The target was a bacterial cysteine dioxygenase, an iron enzyme that oxidizes cysteine. Its site centered on an exposed strand, with flanking loops and a helix near the N-terminus.

Target sequence: MPLTLQTLAVRIRETLQHGNDPAGREQAAAILRDALQDRAFVQSLFDDRSPERKVVYQDPQLGFCILAHRYTDARQGGPHDHGPSWAIYGQAEGETVMSDWQRVDGAAAGERVRVRKLREYTMRPGDVRVYNEGDIHAPGRSGPTRLVRIEGVNLETVARGSYQALRE

Starting minibinder, 84 residues long: HFPFLPFFSRRERRALLQAAYDEKQRALERLQERREARRRRRRARGGGGEVVVDDDDDEEEAALAREESRLAIEISALFLLLQQ

Computed backbone of the complex, before any changes:
């Protein structure tokens, strides 16, 4: 069956219906990884007018969404999670230097939760990564990038935690 | 949502669903363009750094995000009906 947004969305939907847990999300990530190999499909999600965040599908029953992100500038994001939800990042074009972060003990009352960097890795076109509930990560890019994301809920509609990064 | 669909032939039903899908897809695209333009203006007001947001801008941005989500859900529902 030829790859379309339709077939991708249906396959993700069916996968998450069987189990919306870390294992099910890894299976959805594998489906996305395969989709990223289809250059024509990936290119169909973007054009020179695409916004930084484009919701291309939102499931009316399960609530998950598929997004196309088009970035044209360099930017370093701060550490964050996805609140009560999760996300799958799929690198479509360019590179993202991602980092994973860990909570540090001893936050004083009234202070933001402090975090320290555990690791850093580069996502290249075709790479996919799952971030489950509470997984703290920070993306960085040095230039134009394109991502295809799957979010457990439209993240613009939920509150997310605030973290203070520890400097060296 | 099309409550009168049972009164049409299968071919007529598909045509109506396709037209509704196309109309909502165009509406979603216009909304996404509006939000992108808004985002560019907010960045310019912030001096090229962090976005400066007042209470009215937050409320309007939240309303646009909710409308985008609603359209995406409606389009996805039509998409699934067109599978049948």
């Amino acid at each position: 069956m030829p790859l379309t947004l339709q077939t991708l969305a249906v396959r993700i939907r069916e996968t998450l219906q069987h189990g919306n847990d870390p294992a099910g999300r890894e299976q959805a990530a594998a489906i996305l990884r395969d989709a990223l190999q289809d250059r024509a499909f990936v290119q169909s999600l973007f054009d020179d007018r695409s916004p930084e965040r484009k919701v291309v599908y939102q499931d009316p029953q399960l609530g998950f969404c598929i997004l196309a992100h088009r970035y044209t500038d360099a930017r370093q994001g701060g550490p964050h999670d996805h609140g009560p939800s999760w996300a799958i990042y799929g690198q479509a074009e360019g590179e993202t230097v991602m980092s994973d972060w860990q909570r540090v003990d001893g936050a004083a009352a009234g202070e933001r939760v402090r975090v320290r960097k555990l690791r850093e890795y580069t996502m290249r076109p075709g790479d996919v990564r799952v971030y489950n509930e509470g997984d703290i990560h920070a993306p960085g890019r040095s230039g134009p990038t394109r991502l295809v994301r799957i979010e457990g809920v439209n993240l613009e509609t939920v509150a997310r935690g605030s973290y203070q990064a520890l400097r060296e | 949502h099309f409550p009168f669909l049972p009164f049409f032939s299968r071919r007529e039903r598909r045509a109506l669903l396709q037209a509704a899908y196309d109309e909502k897809q165009r509406a979603l695209e216009r909304l996404q363009e509006r939000r992108e333009a808004r985002r560019r203006r907010r960045r310019a007001r912030g001096g090229g750094g962090e976005v400066v947001v007042d209470d009215d801008d937050d409320e309007e941005e939240a309303a646009l995000a909710r409308e985008e989500s609603r359209l995406a859900i409606e389009i996805s529902a039509l998409f699934l009906l067109l599978q049948q």

The target's strand ran from Arg53 to Gln58, with Pro51 and Glu52 before it, Pro60 after it and Glu156 nearby; the helix contributed Leu5, Gln6 and Val10. Two binder helices lay across this surface, and all swaps were made in the binder. Every structure and every change in binding described here was a prediction, and none was measured.

The first design combined Glu36Trp, Arg39Gln, Ala65Pro and Ile73Leu, and was inferior to the start by the score. It could not be placed reliably on the target. Glu36 had rested against the target's Pro51 and Ala65 against its Glu156; a bulky indole or a helix-distorting proline may have disturbed that fit.

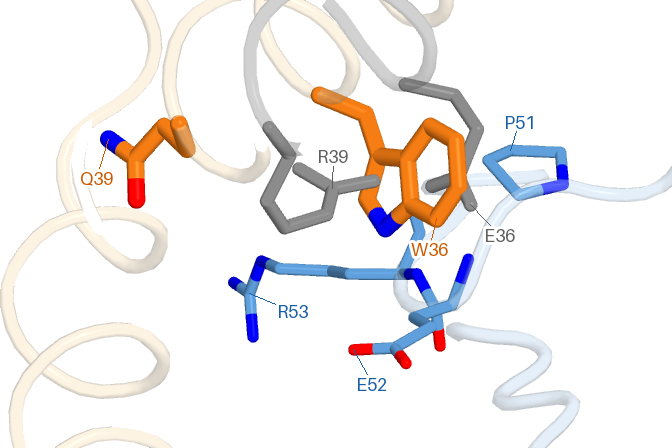
Glu36Trp and Arg39Gln near target Pro51, Glu52 and Arg53, with old side chains gray, new ones orange and target residues blue. These views use one predicted model apiece and draw its polar contacts as dashes; the text follows the consensus of the predictions, so the two can differ.

Arg39Pro, Arg43Asn, Ser69Thr and Ile73Val were together computed to be unfavorable, and their binding mode was uncertain. Neutral asparagine could not reproduce Arg43's salt bridge to the target's Glu52, and a branched threonine may have compromised Ser69's hydrogen bond to the target's Gln58.

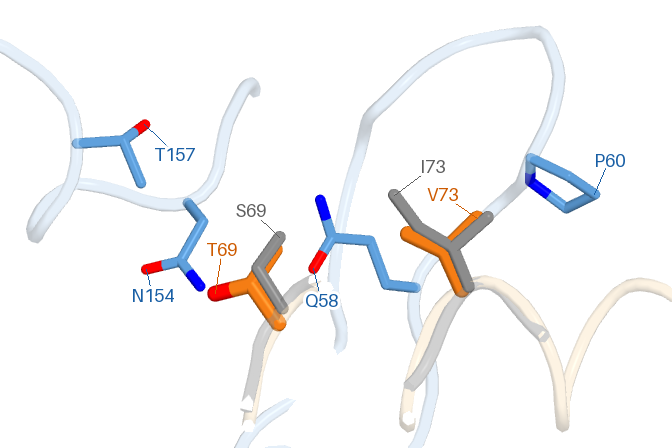
Ser69Thr and Ile73Val, overlaid on the earlier pose, near target Gln58 and Pro60.

With Gln32Asp and Glu68Leu, the design was inferior by the score. Leucine removed a negative charge near the target's Glu156, ordinarily a relief, but aspartate was perhaps too short to lie along the target's Lys54 as Gln32 had. With no dependable pose, this remained conjecture.

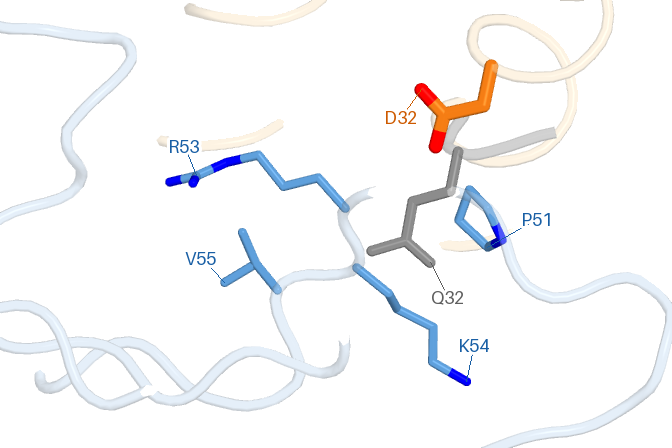
Gln32Asp, superimposed on the earlier pose, beside target Lys54 and Val55.

Ala77His with Phe79Met was computed to be favorable and became the current lead. Met79 kept the phenylalanine's contacts with the target's Leu5, Gln6 and Tyr57 and added a backbone hydrogen bond to Gln6, whereas His77 only grazed the target's Pro60, where alanine had nestled. Flexible methionine may have seated the helix better, though neither swap was tested alone.

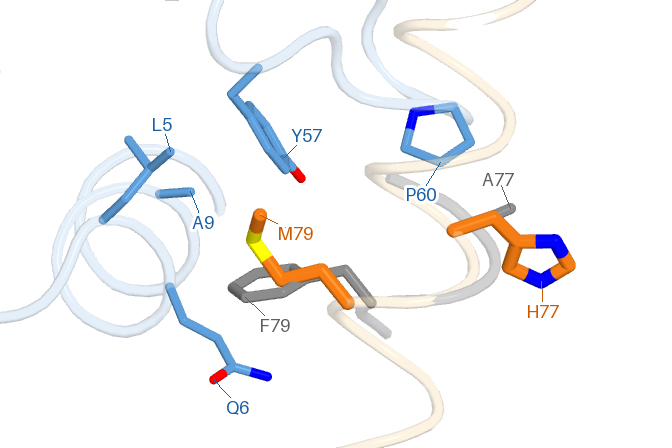
Phe79Met and Ala77His with target Leu5, Gln6, Tyr57 and Pro60.

Next came Leu28Arg, Arg39Ala, Arg43Lys and Glu68Ala, far inferior to the current lead by the score. No trustworthy complex emerged. Leu28 and Arg39 had made only glancing contacts, while Arg43 had paired with the target's Glu52; lysine kept the charge but perhaps lacked the reach.

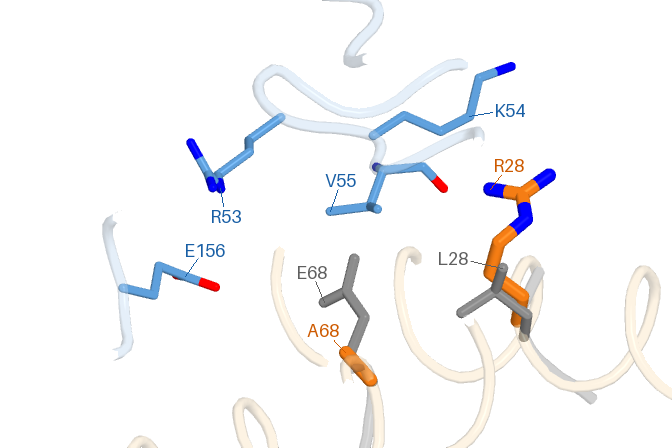
Leu28Arg and Glu68Ala, laid over the earlier pose, near target Val55 and Glu156.

The pair Arg35Gln and Arg39Pro was computed to be strongly unfavorable, again without a settled pose. Glutamine gave up the charge behind Arg35's salt bridge to the target's Glu156, and proline may have bent the helix one turn along.

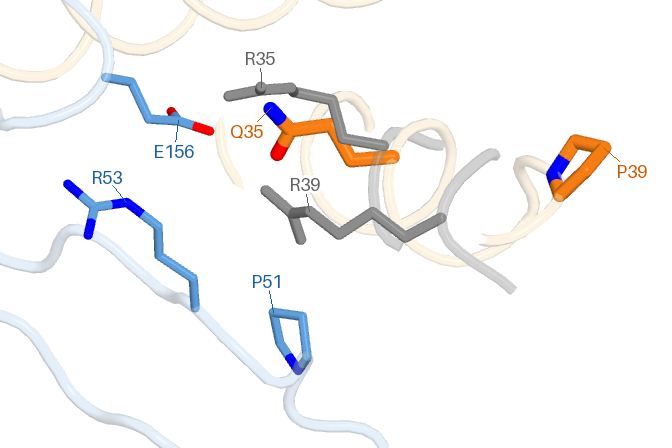
Arg39Pro and Arg35Gln, overlaid on the earlier pose, near target Pro51, Arg53 and Glu156.

By the score, Leu28Phe with Leu80Ala was also markedly inferior, and its placement was doubtful. Leu80 had covered the target's Pro60, a nonpolar ring that alanine would probably leave exposed. Phenylalanine added bulk where Leu28 had just brushed the target's Val55.

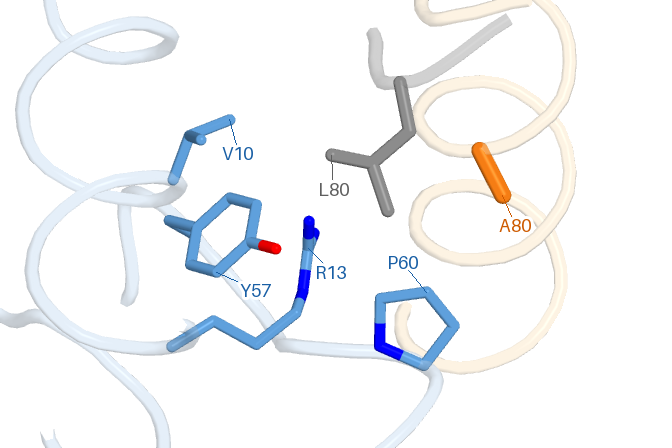
Leu80Ala near target Tyr57 and Pro60.

A design carrying Glu36Met and Ile73Lys was computed to be unfavorable. Met36 still met the target's Pro51 and avoided the like charge of Glu52, but lost glutamate's hydrogen bond to that residue's backbone. Lys73 kept the target's Gln58 but left Pro60, and the binder's Gln32 lost its bond to the target's Val55 backbone. These losses apparently outweighed the reduced repulsion.

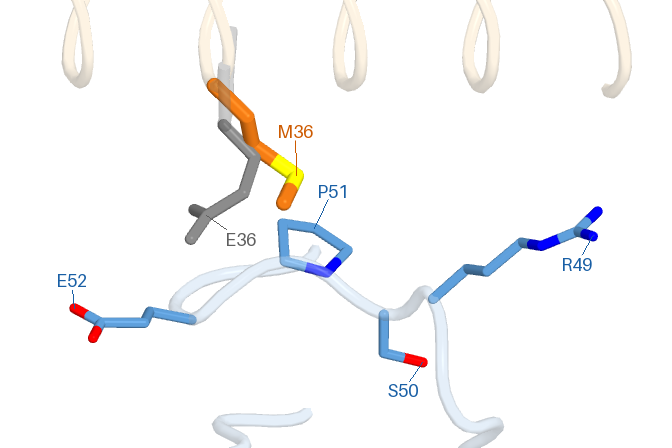
Glu36Met beside target Pro51 and Glu52.

Arg39Tyr, Arg43Tyr, Met79Arg and Gln83Glu gave a design far inferior by the score, with no convincing orientation. Arg43's salt bridge was forfeited, and charges replaced side chains that had lain against the target's Leu5, Tyr57 and Val10, a patch probably ill suited to them.

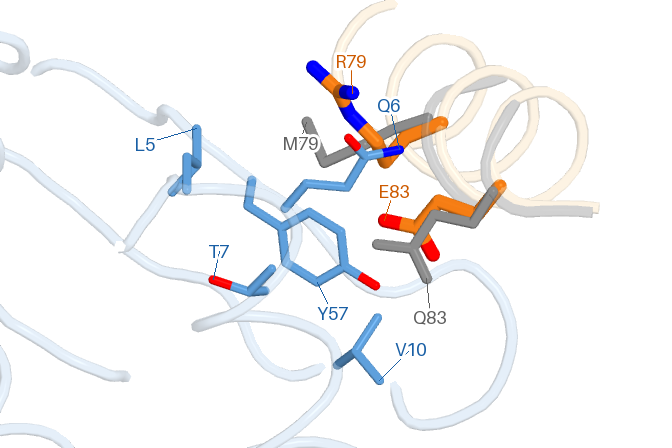
Met79Arg and Gln83Glu, superimposed on the earlier pose, near target Leu5, Gln6, Val10 and Tyr57.

Swapping in Ile73Glu and Leu80Val was computed to be highly unfavorable. Both original residues had touched the target's Pro60. A carboxylate and a shorter branch would presumably cover it poorly, though the complex was too uncertain to show this.

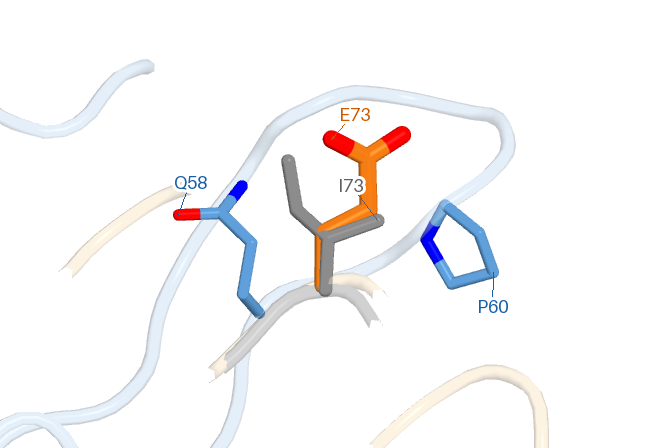
Ile73Glu beside target Gln58 and Pro60.

Arg41Ala, Glu61Asn, Ile73Thr and Gln83Gly were jointly superior by the score, and all four passed into the current lead. Positions 41 and 61 had no lasting target contact before or after. Thr73 retained the target's Pro60 but not Gln58, Gly83 withdrew from its Val10, and the binder's Ser69 lost its hydrogen bond. The binder's Ala72 did settle onto the target's Val55, but the contacts hardly explained the gain.

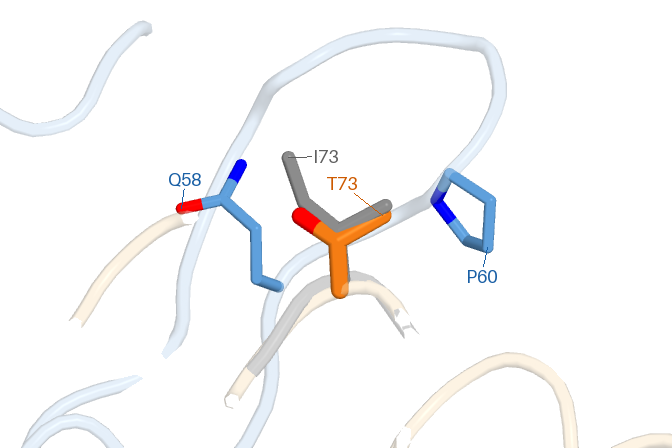
Ile73Thr with target Gln58 and Pro60.

Ala65Arg with Met79Leu was computed to be strongly unfavorable. Leu79 kept methionine's three partners, but Arg65 formed no salt bridge with the target's Glu156 and touched it less than alanine had. Despite a salt bridge gained between the binder's Glu33 and the target's Arg49, the binder's Gln32 and Glu36 lost their bonds to the target backbone and Ala72 left Val55, suggesting a poorer seat along the strand.

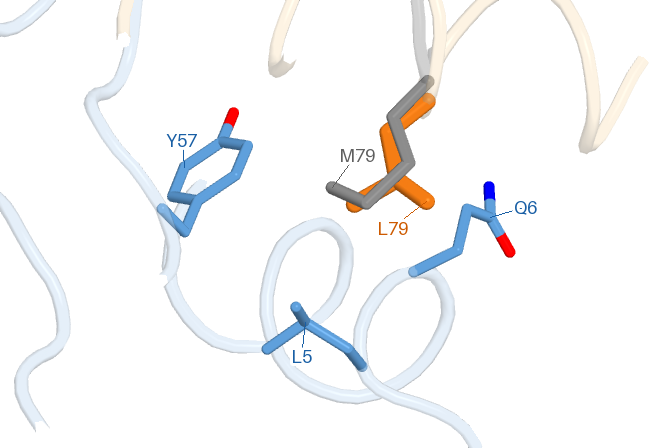
Met79Leu among target Leu5, Gln6 and Tyr57.

The design with Arg14Lys, Arg26Pro and Arg40Lys was superior by the score and took over as the current lead. None of these positions held a steady contact, before or after. Yet the binder's Arg39 gained a hydrogen bond to the target's Arg53 backbone, His77 closed onto Pro60 and Leu80 reached Tyr57. The effect was presumably indirect, perhaps a change in how the first helix sat.

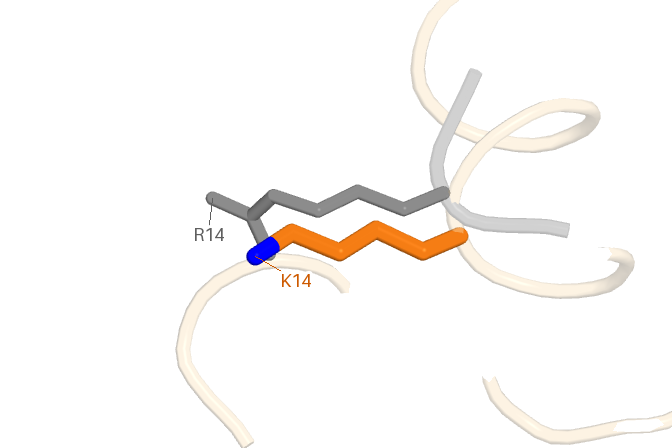
Arg14Lys, with no target residue near enough to be drawn.

Gly49Ser, Glu68Ala and Ala72Asn were computed to be very unfavorable as a set. Glu68 had leaned on the target's Val55 and hydrogen bonded to its backbone; alanine did neither. Asn72 touched the target's Val55 and Gln58, and the loop residue Ser49 skimmed its Gln76, but the binder shifted and Arg39 lost its backbone bond. Glu68's contacts may have been worth its proximity to the target's acidic Glu156.

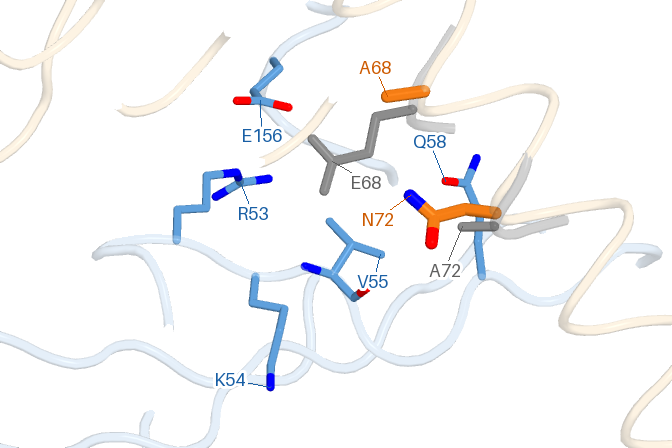
Glu68Ala and Ala72Asn near target Val55, Gln58 and Glu156.

Ala65Lys plus Met79Val was far inferior by the score and yielded no credible pose. Like arginine, lysine may have been too long for alanine's place against the target's Glu156, while short, branched valine probably could not span its Leu5, Gln6 and Tyr57.

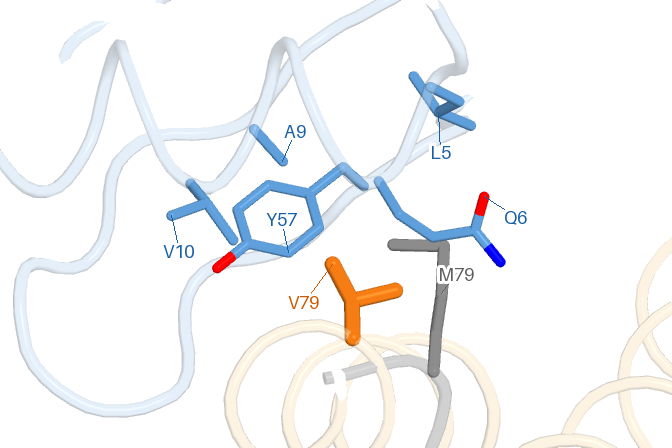
Met79Val near target Leu5, Gln6 and Tyr57.

The best design overall was therefore the thirteenth, far superior to the start by the score and with a confidently predicted interface. It carried Arg14Lys, Arg26Pro, Arg40Lys, Arg41Ala, Glu61Asn, Ile73Thr, Ala77His, Phe79Met and Gln83Gly.

Final sequence: HFPFLPFFSRRERKALLQAAYDEKQPALERLQERREARRKARRARGGGGEVVVDDDDDEENAALAREESRLATEISHLMLLLGQ

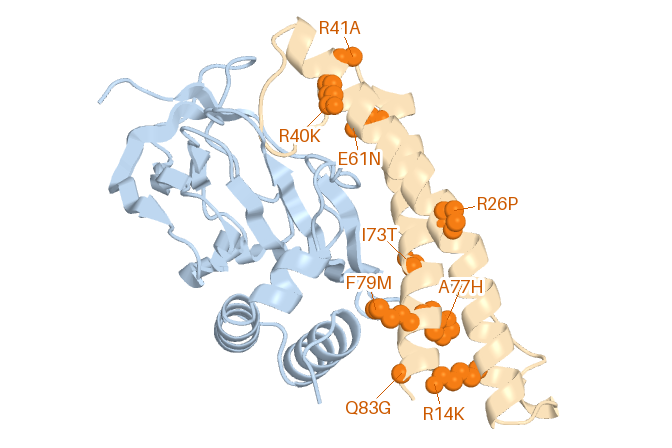
The final complex, with the target pale blue, the binder pale orange and side chains differing from the start as orange spheres.

Because swaps always came in groups, the preferences at individual positions were inferences. The predictions favored polar binder side chains that hydrogen bonded to the target's exposed backbone: Gln32 and Glu68 to Val55, Glu36 to Glu52, Arg39 to Arg53 and Ser76 to Gln58. They favored arginines at binder positions 35 and 43, paired with the target's Glu156 and Glu52, and small alanines at 65 and 72, close against its Glu156 and Val55. Further along, they favored flexible, nonpolar Met79 on the target's Leu5, Gln6 and Tyr57, with Thr73, His77 and a full-sized Leu80 around its Pro60.

The changes to avoid, by these predictions, were charges at binder positions 73 and 79, long basic residues at 65, smaller side chains at 80, and prolines at the contact positions 39 and 65. Nor did they favor removing Glu36 or Glu68 to relieve a like charge, probably because both also held the target's backbone.